The target is a peptidoglycan binding-like domain-containing protein from Oscillatoriales.

Target sequence: MPEDKLFGRLHYSKLLLLELQRRLQALGLDPGPVNGRWNPETEAALEEAQRAYGVHGGKAQAAYFVVIPGASEELPRIAEQVVLLGVPETGVYQRYSASDPKVAVGPFSNPDIAKRWQHYLRDFGLGQARIYYGC

Starting minibinder sequence: LAELEKYVNEDIIRGLSEDEIVSIFRGFNEEIDATAGDPKESRRAKKAFFEFAVLVYRVAKERGNEDILRNVKINASFQFLRNILGPQ

Folding the sequences together gives this model.
Amino acid sequence: MPEDKLFGRLHYSKLLLLELQRRLQALGLDPGPVNGRWNPETEAALEEAQRAYGVHGGKAQAAYFVVIPGASEELPRIAEQVVLLGVPETGVYQRYSASDPKVAVGPFSNPDIAKRWQHYLRDFGLGQARIYYGC
Amino acid sequence: LAELEKYVNEDIIRGLSEDEIVSIFRGFNEEIDATAGDPKESRRAKKAFFEFAVLVYRVAKERGNEDILRNVKINASFQFLRNILGPQ
Repeated sequence: MPEDKLFGRLHYSKLLLLELQRRLQALGLDPGPVNGRWNPETEAALEEAQRAYGVHGGKAQAAYFVVIPGASEELPRIAEQVVLLGVPETGVYQRYSASDPKVAVGPFSNPDIAKRWQHYLRDFGLGQARIYYGC
Repeated sequence: LAELEKYVNEDIIRGLSEDEIVSIFRGFNEEIDATAGDPKESRRAKKAFFEFAVLVYRVAKERGNEDILRNVKINASFQFLRNILGPQ
């Protein structure tokens, strides 16, 4: 079949992207045409899904964070990794403490959401991710 | 899984074609699915997947290869939706 021979590798990428677009629609987002092609609407919908998981707002009040300790020179790389895993940049903070440099993800008002992010980040290789409650 | 972990190597990744990168991502996604019932093996597969993705992302960014950068983002986003937002 032409599609089998010509699109073997493209077929997998198309199937993955179709599923991604369908999941975005199920969340009530508009990925544009559900056709297995990357487009600006799909990108925007994905960014909105990432923001909708409660990672916004600057407050002086205590909140939950997922923190990943690291050497000060590693923090930009850790922050980039966290963003690649789906955290919006506005929810990623590089804290250059003299004694405890870390990347912080949040704020979260709901500790169960913070735990979900902690487990996810740990599963994908950020094994020092832990919950912090504070400012 | 051991076979896929050998690709978590910057020198090897620099020699991979786009098609090979896509095939290796497919392999990782299949291993993550196959190990879902075994927490230790699942974490091993997820860790290796992401280590691979990070290295591919760096090499592609260095080369200005937009197609590979997009493919990395698609694969990472699929795992985000699956693991954080839950299954459909």

All structures and effects described here are computed, and none is measured by experiment.

## Candidate 1: Phe50

Change: binder phenylalanine 50 to arginine. Predicted hold on the target: looser. Phe50 lies against the target's Gln81, Leu84, Leu85 and Phe124. Arginine hydrogen-bonds to Gln81 and the Phe124 backbone but leaves Leu84, and binder Lys61 loses its salt bridge to target Glu80. A charge probably suits this largely nonpolar patch poorly.

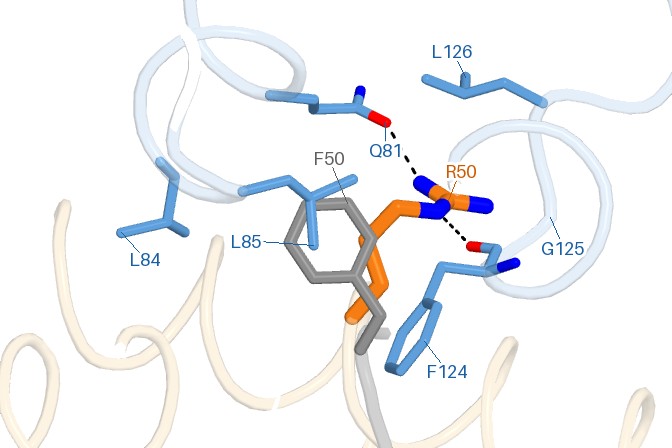
Phenylalanine 50 (gray, old) to arginine (orange, new), with target Gln81, Leu84, Leu85 and Phe124 in blue. Here and below, any dashes link polar atoms that lie close in one sampled model; a bond that most other predictions lack is treated as absent in the text.

## Candidate 2: Asn83

Modeling suggests that changing binder asparagine 83 to isoleucine loosens binding relative to the incumbent, still the starting design. Asn83 rests against the target's Tyr120 and Phe124. The candidate cannot be placed reliably on the target, so its contacts offer no explanation.

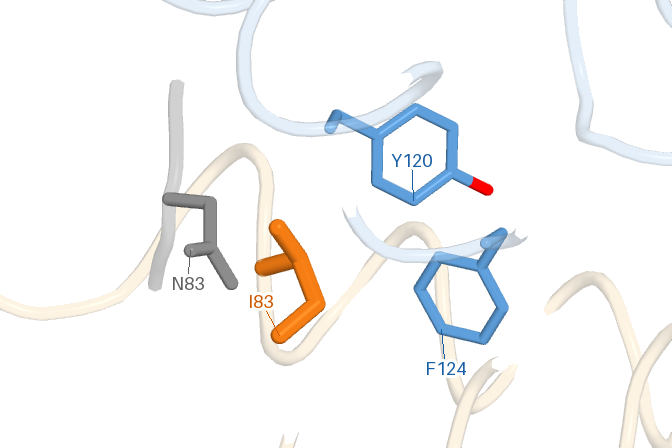
Asparagine 83 to isoleucine, with target Tyr120 and Phe124.

## Candidate 3: Tyr57

With tyrosine 57 changed to asparagine, the binder is predicted to bind better than the incumbent. Tyr57 touches target Leu84, whereas asparagine has no lasting partner. Binder Lys73 gains contact with target Trp38 and a salt bridge to Glu43, while the binder loses its Lys61 bridge to target Glu80 and its Ile84 backbone hydrogen bond to target Tyr53. Removing the ring may let the binder settle differently. Asn57 is carried forward.

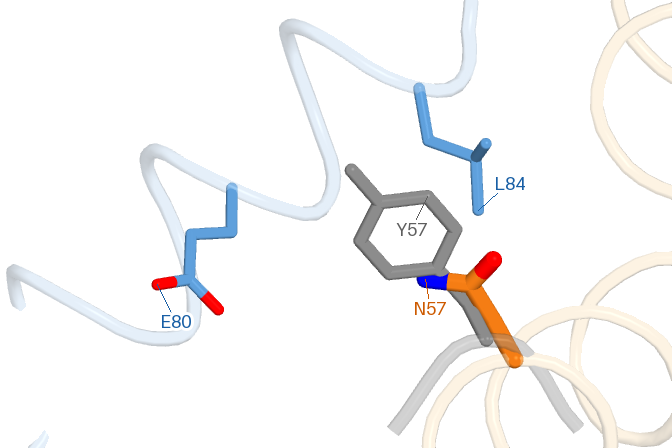
Tyrosine 57 to asparagine, with target Glu80 and Leu84.

## Candidate 4: Ser77

Change: binder serine 77 to alanine. Computed verdict: neutral for binding. Both small side chains meet target Leu46, and binder Lys61 regains its salt bridge to target Glu80. The hydroxyl appears dispensable in this setting, but the incumbent keeps serine.

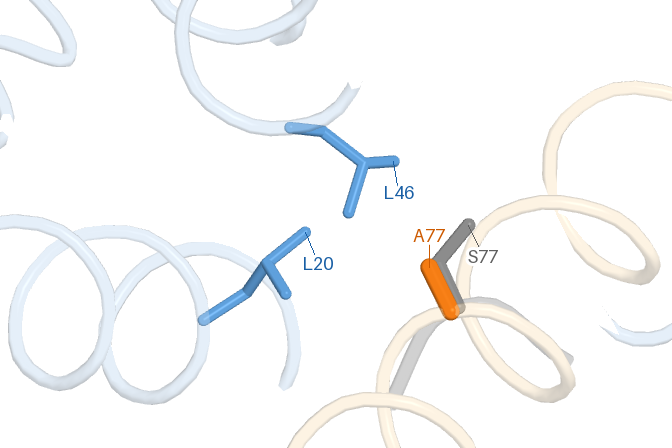
Serine 77 to alanine, with target Leu20 and Leu46.

## Candidate 5: Lys61

Change: binder lysine 61 to methionine. Expected hold on the target: neither tighter nor looser. Lys61 has no persistent target contact in the incumbent, and methionine finds none, which may be why removing the charge matters little. The incumbent stays.

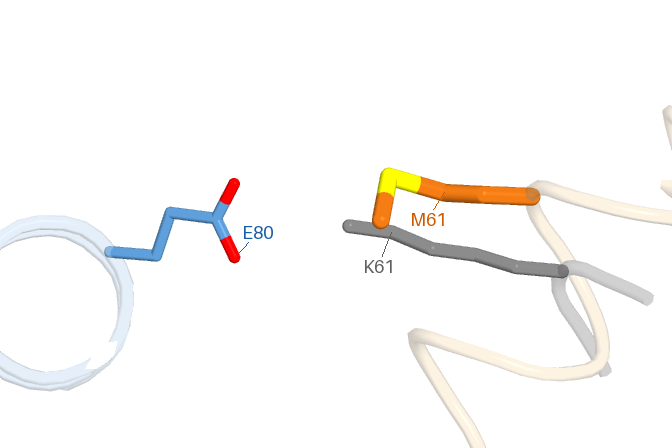
Lysine 61 to methionine, with target Glu80.

## Candidate 6: Phe49

Modeling suggests that changing binder phenylalanine 49 to arginine greatly loosens binding. Phe49 sits against target Phe124, pairing two aromatic side chains. The candidate has no dependable bound arrangement, so loss of that nonpolar pairing is only a plausible cause.

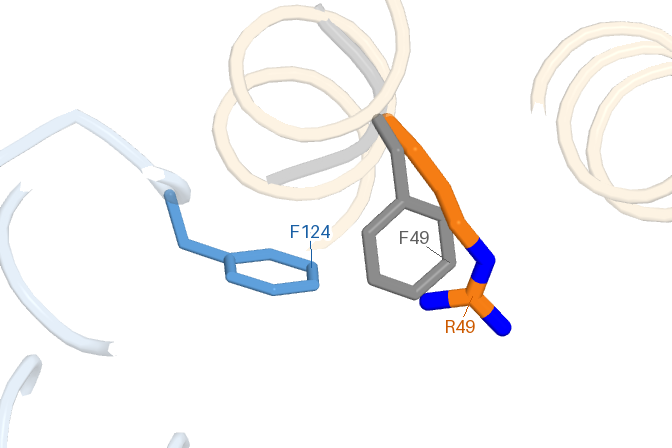
Phenylalanine 49 to arginine, overlaid on the earlier design's pose beside target Phe124.

## Candidate 7: Ile84

With isoleucine 84 changed to leucine, the binder is expected to bind like the incumbent. Either residue nestles against the target's Arg116, Trp117 and Tyr120 and makes a backbone hydrogen bond to Arg116. The site seems to accept a differently branched hydrocarbon of equal size. Ile84 stays.

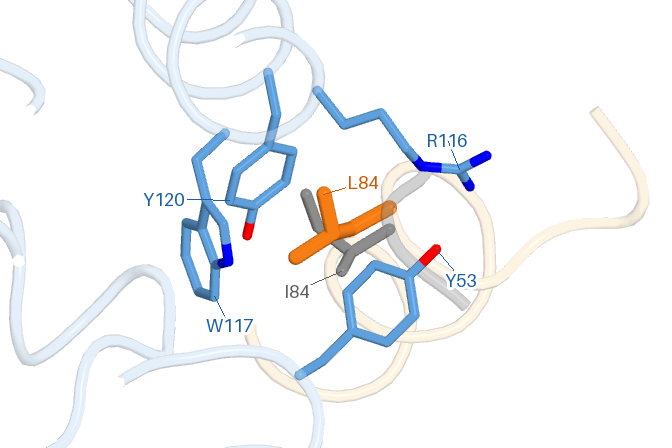
Isoleucine 84 to leucine, with target Tyr53, Arg116, Trp117 and Tyr120.

## Candidate 8: Gln79

Change: binder glutamine 79 to tyrosine. Predicted verdict: neutral for binding. Both residues contact target Phe124. Binder Arg58 gains a salt bridge to target Glu80, and binder Phe80 a backbone hydrogen bond to target Tyr120, but binder Asn83 loses touch with Phe124. These shifts may cancel, and the change is not kept.

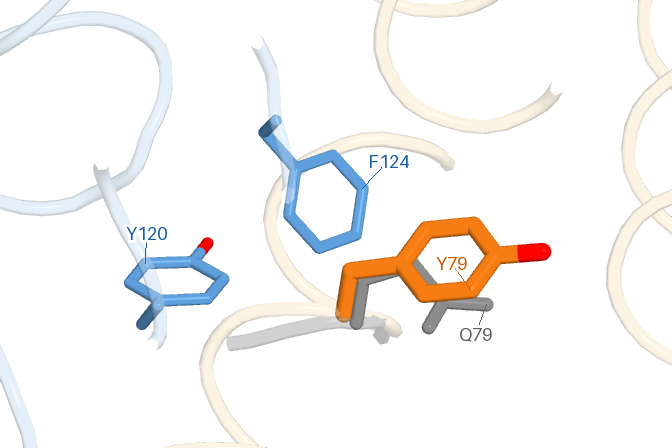
Glutamine 79 to tyrosine, with target Tyr120 and Phe124.

## Candidate 9: Ile84

Change: binder isoleucine 84 to glutamine. Modeled hold on the target: much looser. Glutamine keeps the backbone hydrogen bond to target Arg116 and adds another through its side chain. It still meets target Trp117, but the close packing with Arg116 and Tyr120 disappears, and binder Phe80 leaves target Leu46. Since leucine is tolerated, nonpolar bulk probably matters more here than extra hydrogen bonding.

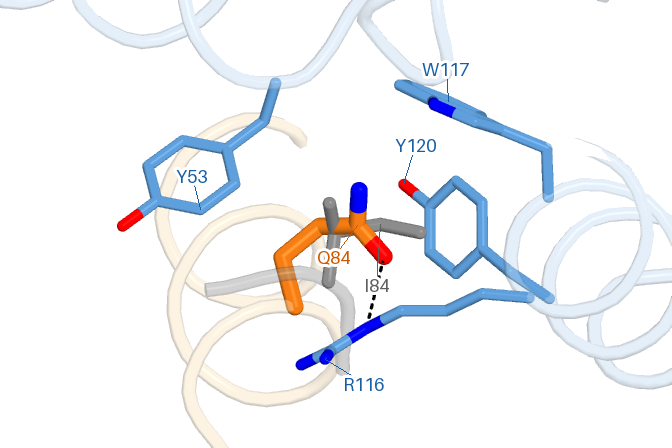
Isoleucine 84 to glutamine, with target Tyr53, Arg116, Trp117 and Tyr120.

## Candidate 10: Ser77

The modeled complex suggests that changing binder serine 77 to isoleucine loosens binding. Contact with target Leu46 persists, and the binder even gains polar links to target Glu80 and Tyr120. Given alanine's neutral result, a larger branched side chain may crowd the site, though the contacts do not show this.

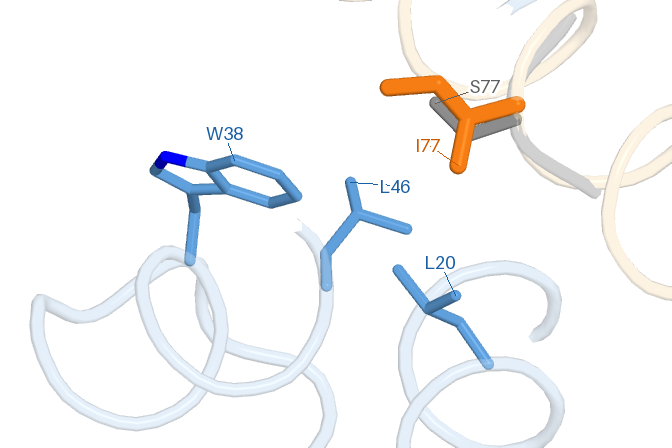
Serine 77 to isoleucine, with target Leu20, Trp38 and Leu46.

## Candidate 11: Phe50

With phenylalanine 50 changed to leucine, the binder is predicted to bind better than the incumbent. Leucine retains the target's Gln81, Leu85 and Phe124 but gives up Leu84. Binder Val54 now reaches target Leu84 and Glu80, and binder Arg58 also meets Glu80. Unlike arginine, leucine keeps the patch nonpolar, and its smaller size may let the helix approach more closely. Leu50 joins Asn57 in the incumbent.

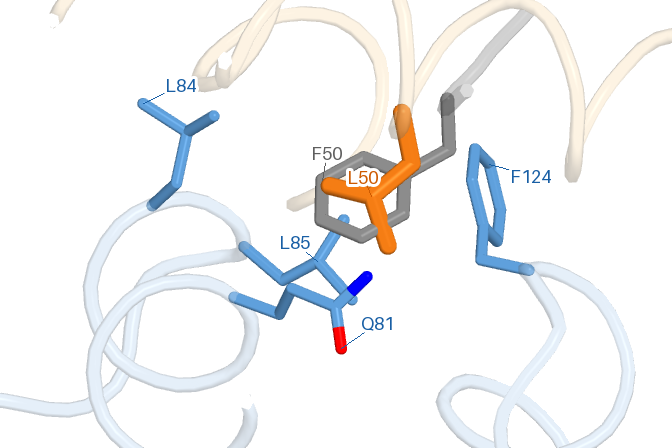
Phenylalanine 50 to leucine, with target Gln81, Leu84, Leu85 and Phe124.

## Candidate 12: Asn75

Change: binder asparagine 75 to arginine. Computed verdict: destabilizing for binding. Both residues only graze the target's Tyr12 and Leu16, but neighboring binder Ile74 loses its contact with Leu16. The long, charged side chain may disturb that hydrophobic fit.

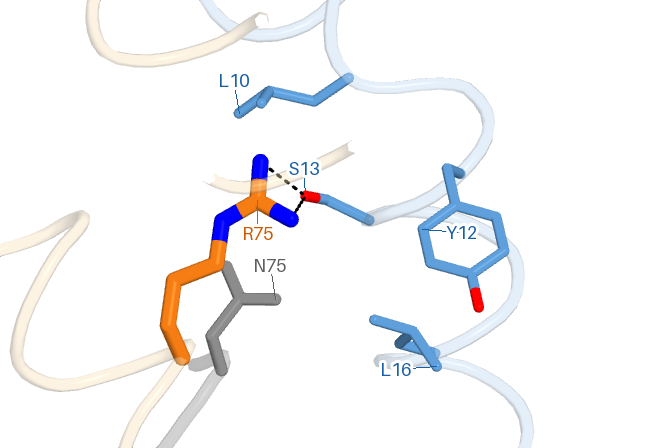
Asparagine 75 to arginine, with target Tyr12, Ser13 and Leu16.

## Candidate 13: Leu85

Change: binder leucine 85 to glutamate. Predicted hold on the target: tighter. Leucine leans on the target's Leu27 and Tyr53, while glutamate merely brushes Arg116. Binder Phe80 also loses a backbone hydrogen bond to target Tyr120. Attraction to the positively charged Arg116 could help, but the contacts alone do not explain the gain. Glu85 is carried forward.

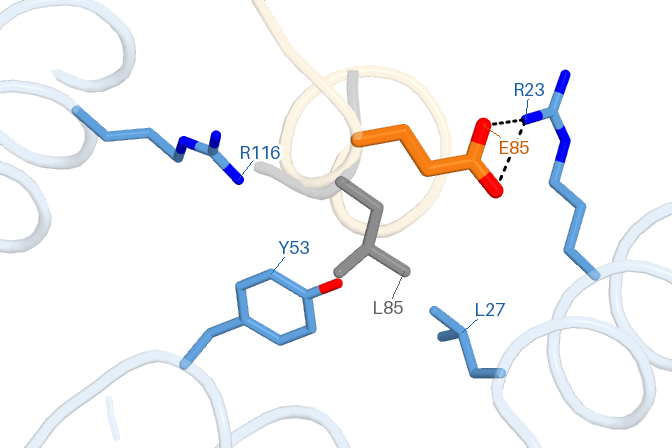
Leucine 85 to glutamate, with target Arg23, Leu27, Tyr53 and Arg116.

## Candidate 14: Ser77

The modeled complex suggests that changing binder serine 77 to alanine, now alongside Leu50 and Glu85, loosens binding. Alanine again preserves contact with target Leu46, and binder Ala53 gains target Leu84, so no lost contact accounts for the result. The same change is neutral in candidate 4, suggesting that its effect depends on the rest of the binder.

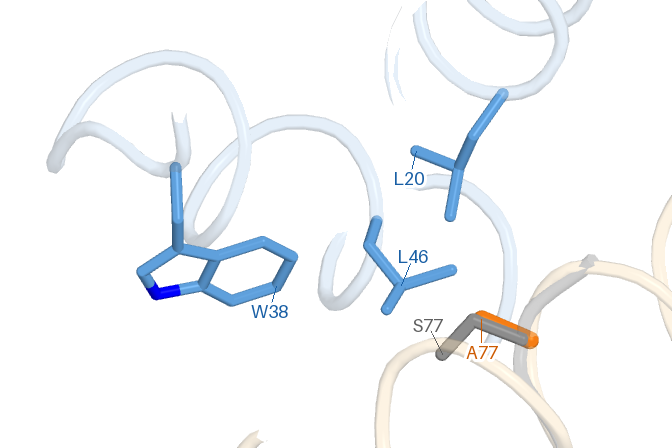
Serine 77 to alanine, with target Leu20, Trp38 and Leu46.

## Candidate 15: Arg26

With arginine 26 changed to glutamine, the binder is expected to bind worse than the incumbent. Both side chains lie against target Tyr12. Arginine's positive charge may interact with the aromatic ring in a way that a neutral amide cannot.

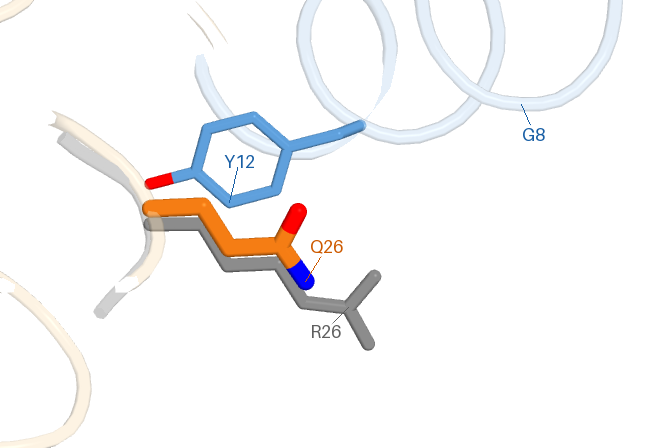
Arginine 26 to glutamine, with target Gly8 and Tyr12.

## Candidate 16: Gly27

Change: binder glycine 27 to alanine. Predicted verdict: destabilizing for binding. Neither residue stays in touch with the target, and far along the chain binder Glu85 gains a backbone hydrogen bond to target Arg116. The contacts leave this result unexplained.

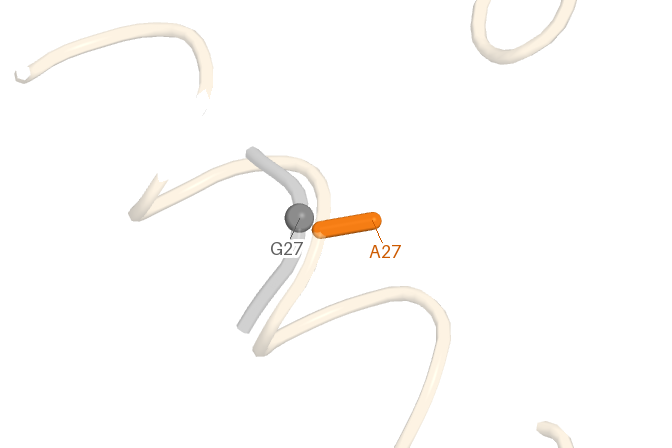
Glycine 27 to alanine, with no target residue near enough to draw.

## Candidate 17: Asn29

Change: binder asparagine 29 to glutamine. Modeled hold on the target: looser. Asn29 hydrogen-bonds to target Tyr12, whereas glutamine only rests against it. The extra methylene probably moves the amide out of bonding position.

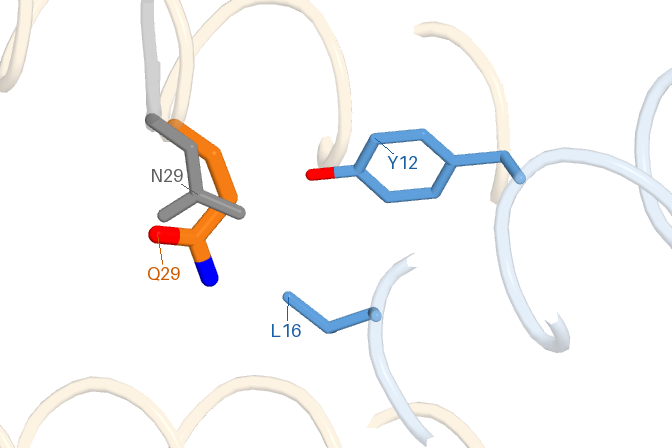
Asparagine 29 to glutamine, with target Tyr12 and Leu16.

## Final design

The best design is candidate 13, which combines tyrosine 57 to asparagine, phenylalanine 50 to leucine and leucine 85 to glutamate. It is predicted to bind far better than the start, and its interface is modeled with confidence.

Final sequence: LAELEKYVNEDIIRGLSEDEIVSIFRGFNEEIDATAGDPKESRRAKKAFLEFAVLVNRVAKERGNEDILRNVKINASFQFLRNIEGPQ

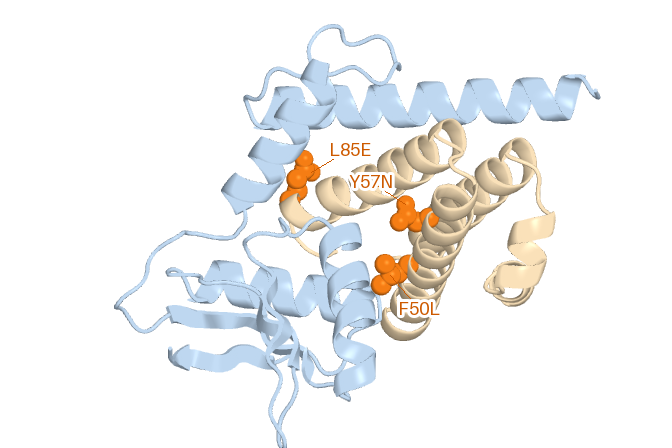
The final complex, with the target pale blue, the binder pale orange and the changed side chains as orange spheres.

## What this target wants

The predictions favor nonpolar side chains at the heart of the interface: binder Phe49 against target Phe124, leucine at binder position 50 against target Leu85 and Phe124, and isoleucine or leucine at binder position 84 beside target Trp117. The binder's Ile74, Phe78, Phe80 and Leu81 extend the modeled hydrophobic surface, though no candidate changes them.

Around this core, the predictions favor binder Arg26 and Asn29 beside target Tyr12, a small serine at binder position 77 against target Leu46, and asparagines at binder positions 75 and 83. They also prefer the binder's polar Asn57 and Glu85 to the original residues, which touch the target more, so added contact alone is a poor guide.

The computed results argue against arginine at binder positions 49, 50 and 75, isoleucine at 77 and 83, glutamine at 26, 29 and 84, and alanine at 27 or, in the final design, at 77. The largest predicted losses come from putting a charged or polar side chain in place of the binder's Phe49 or Ile84.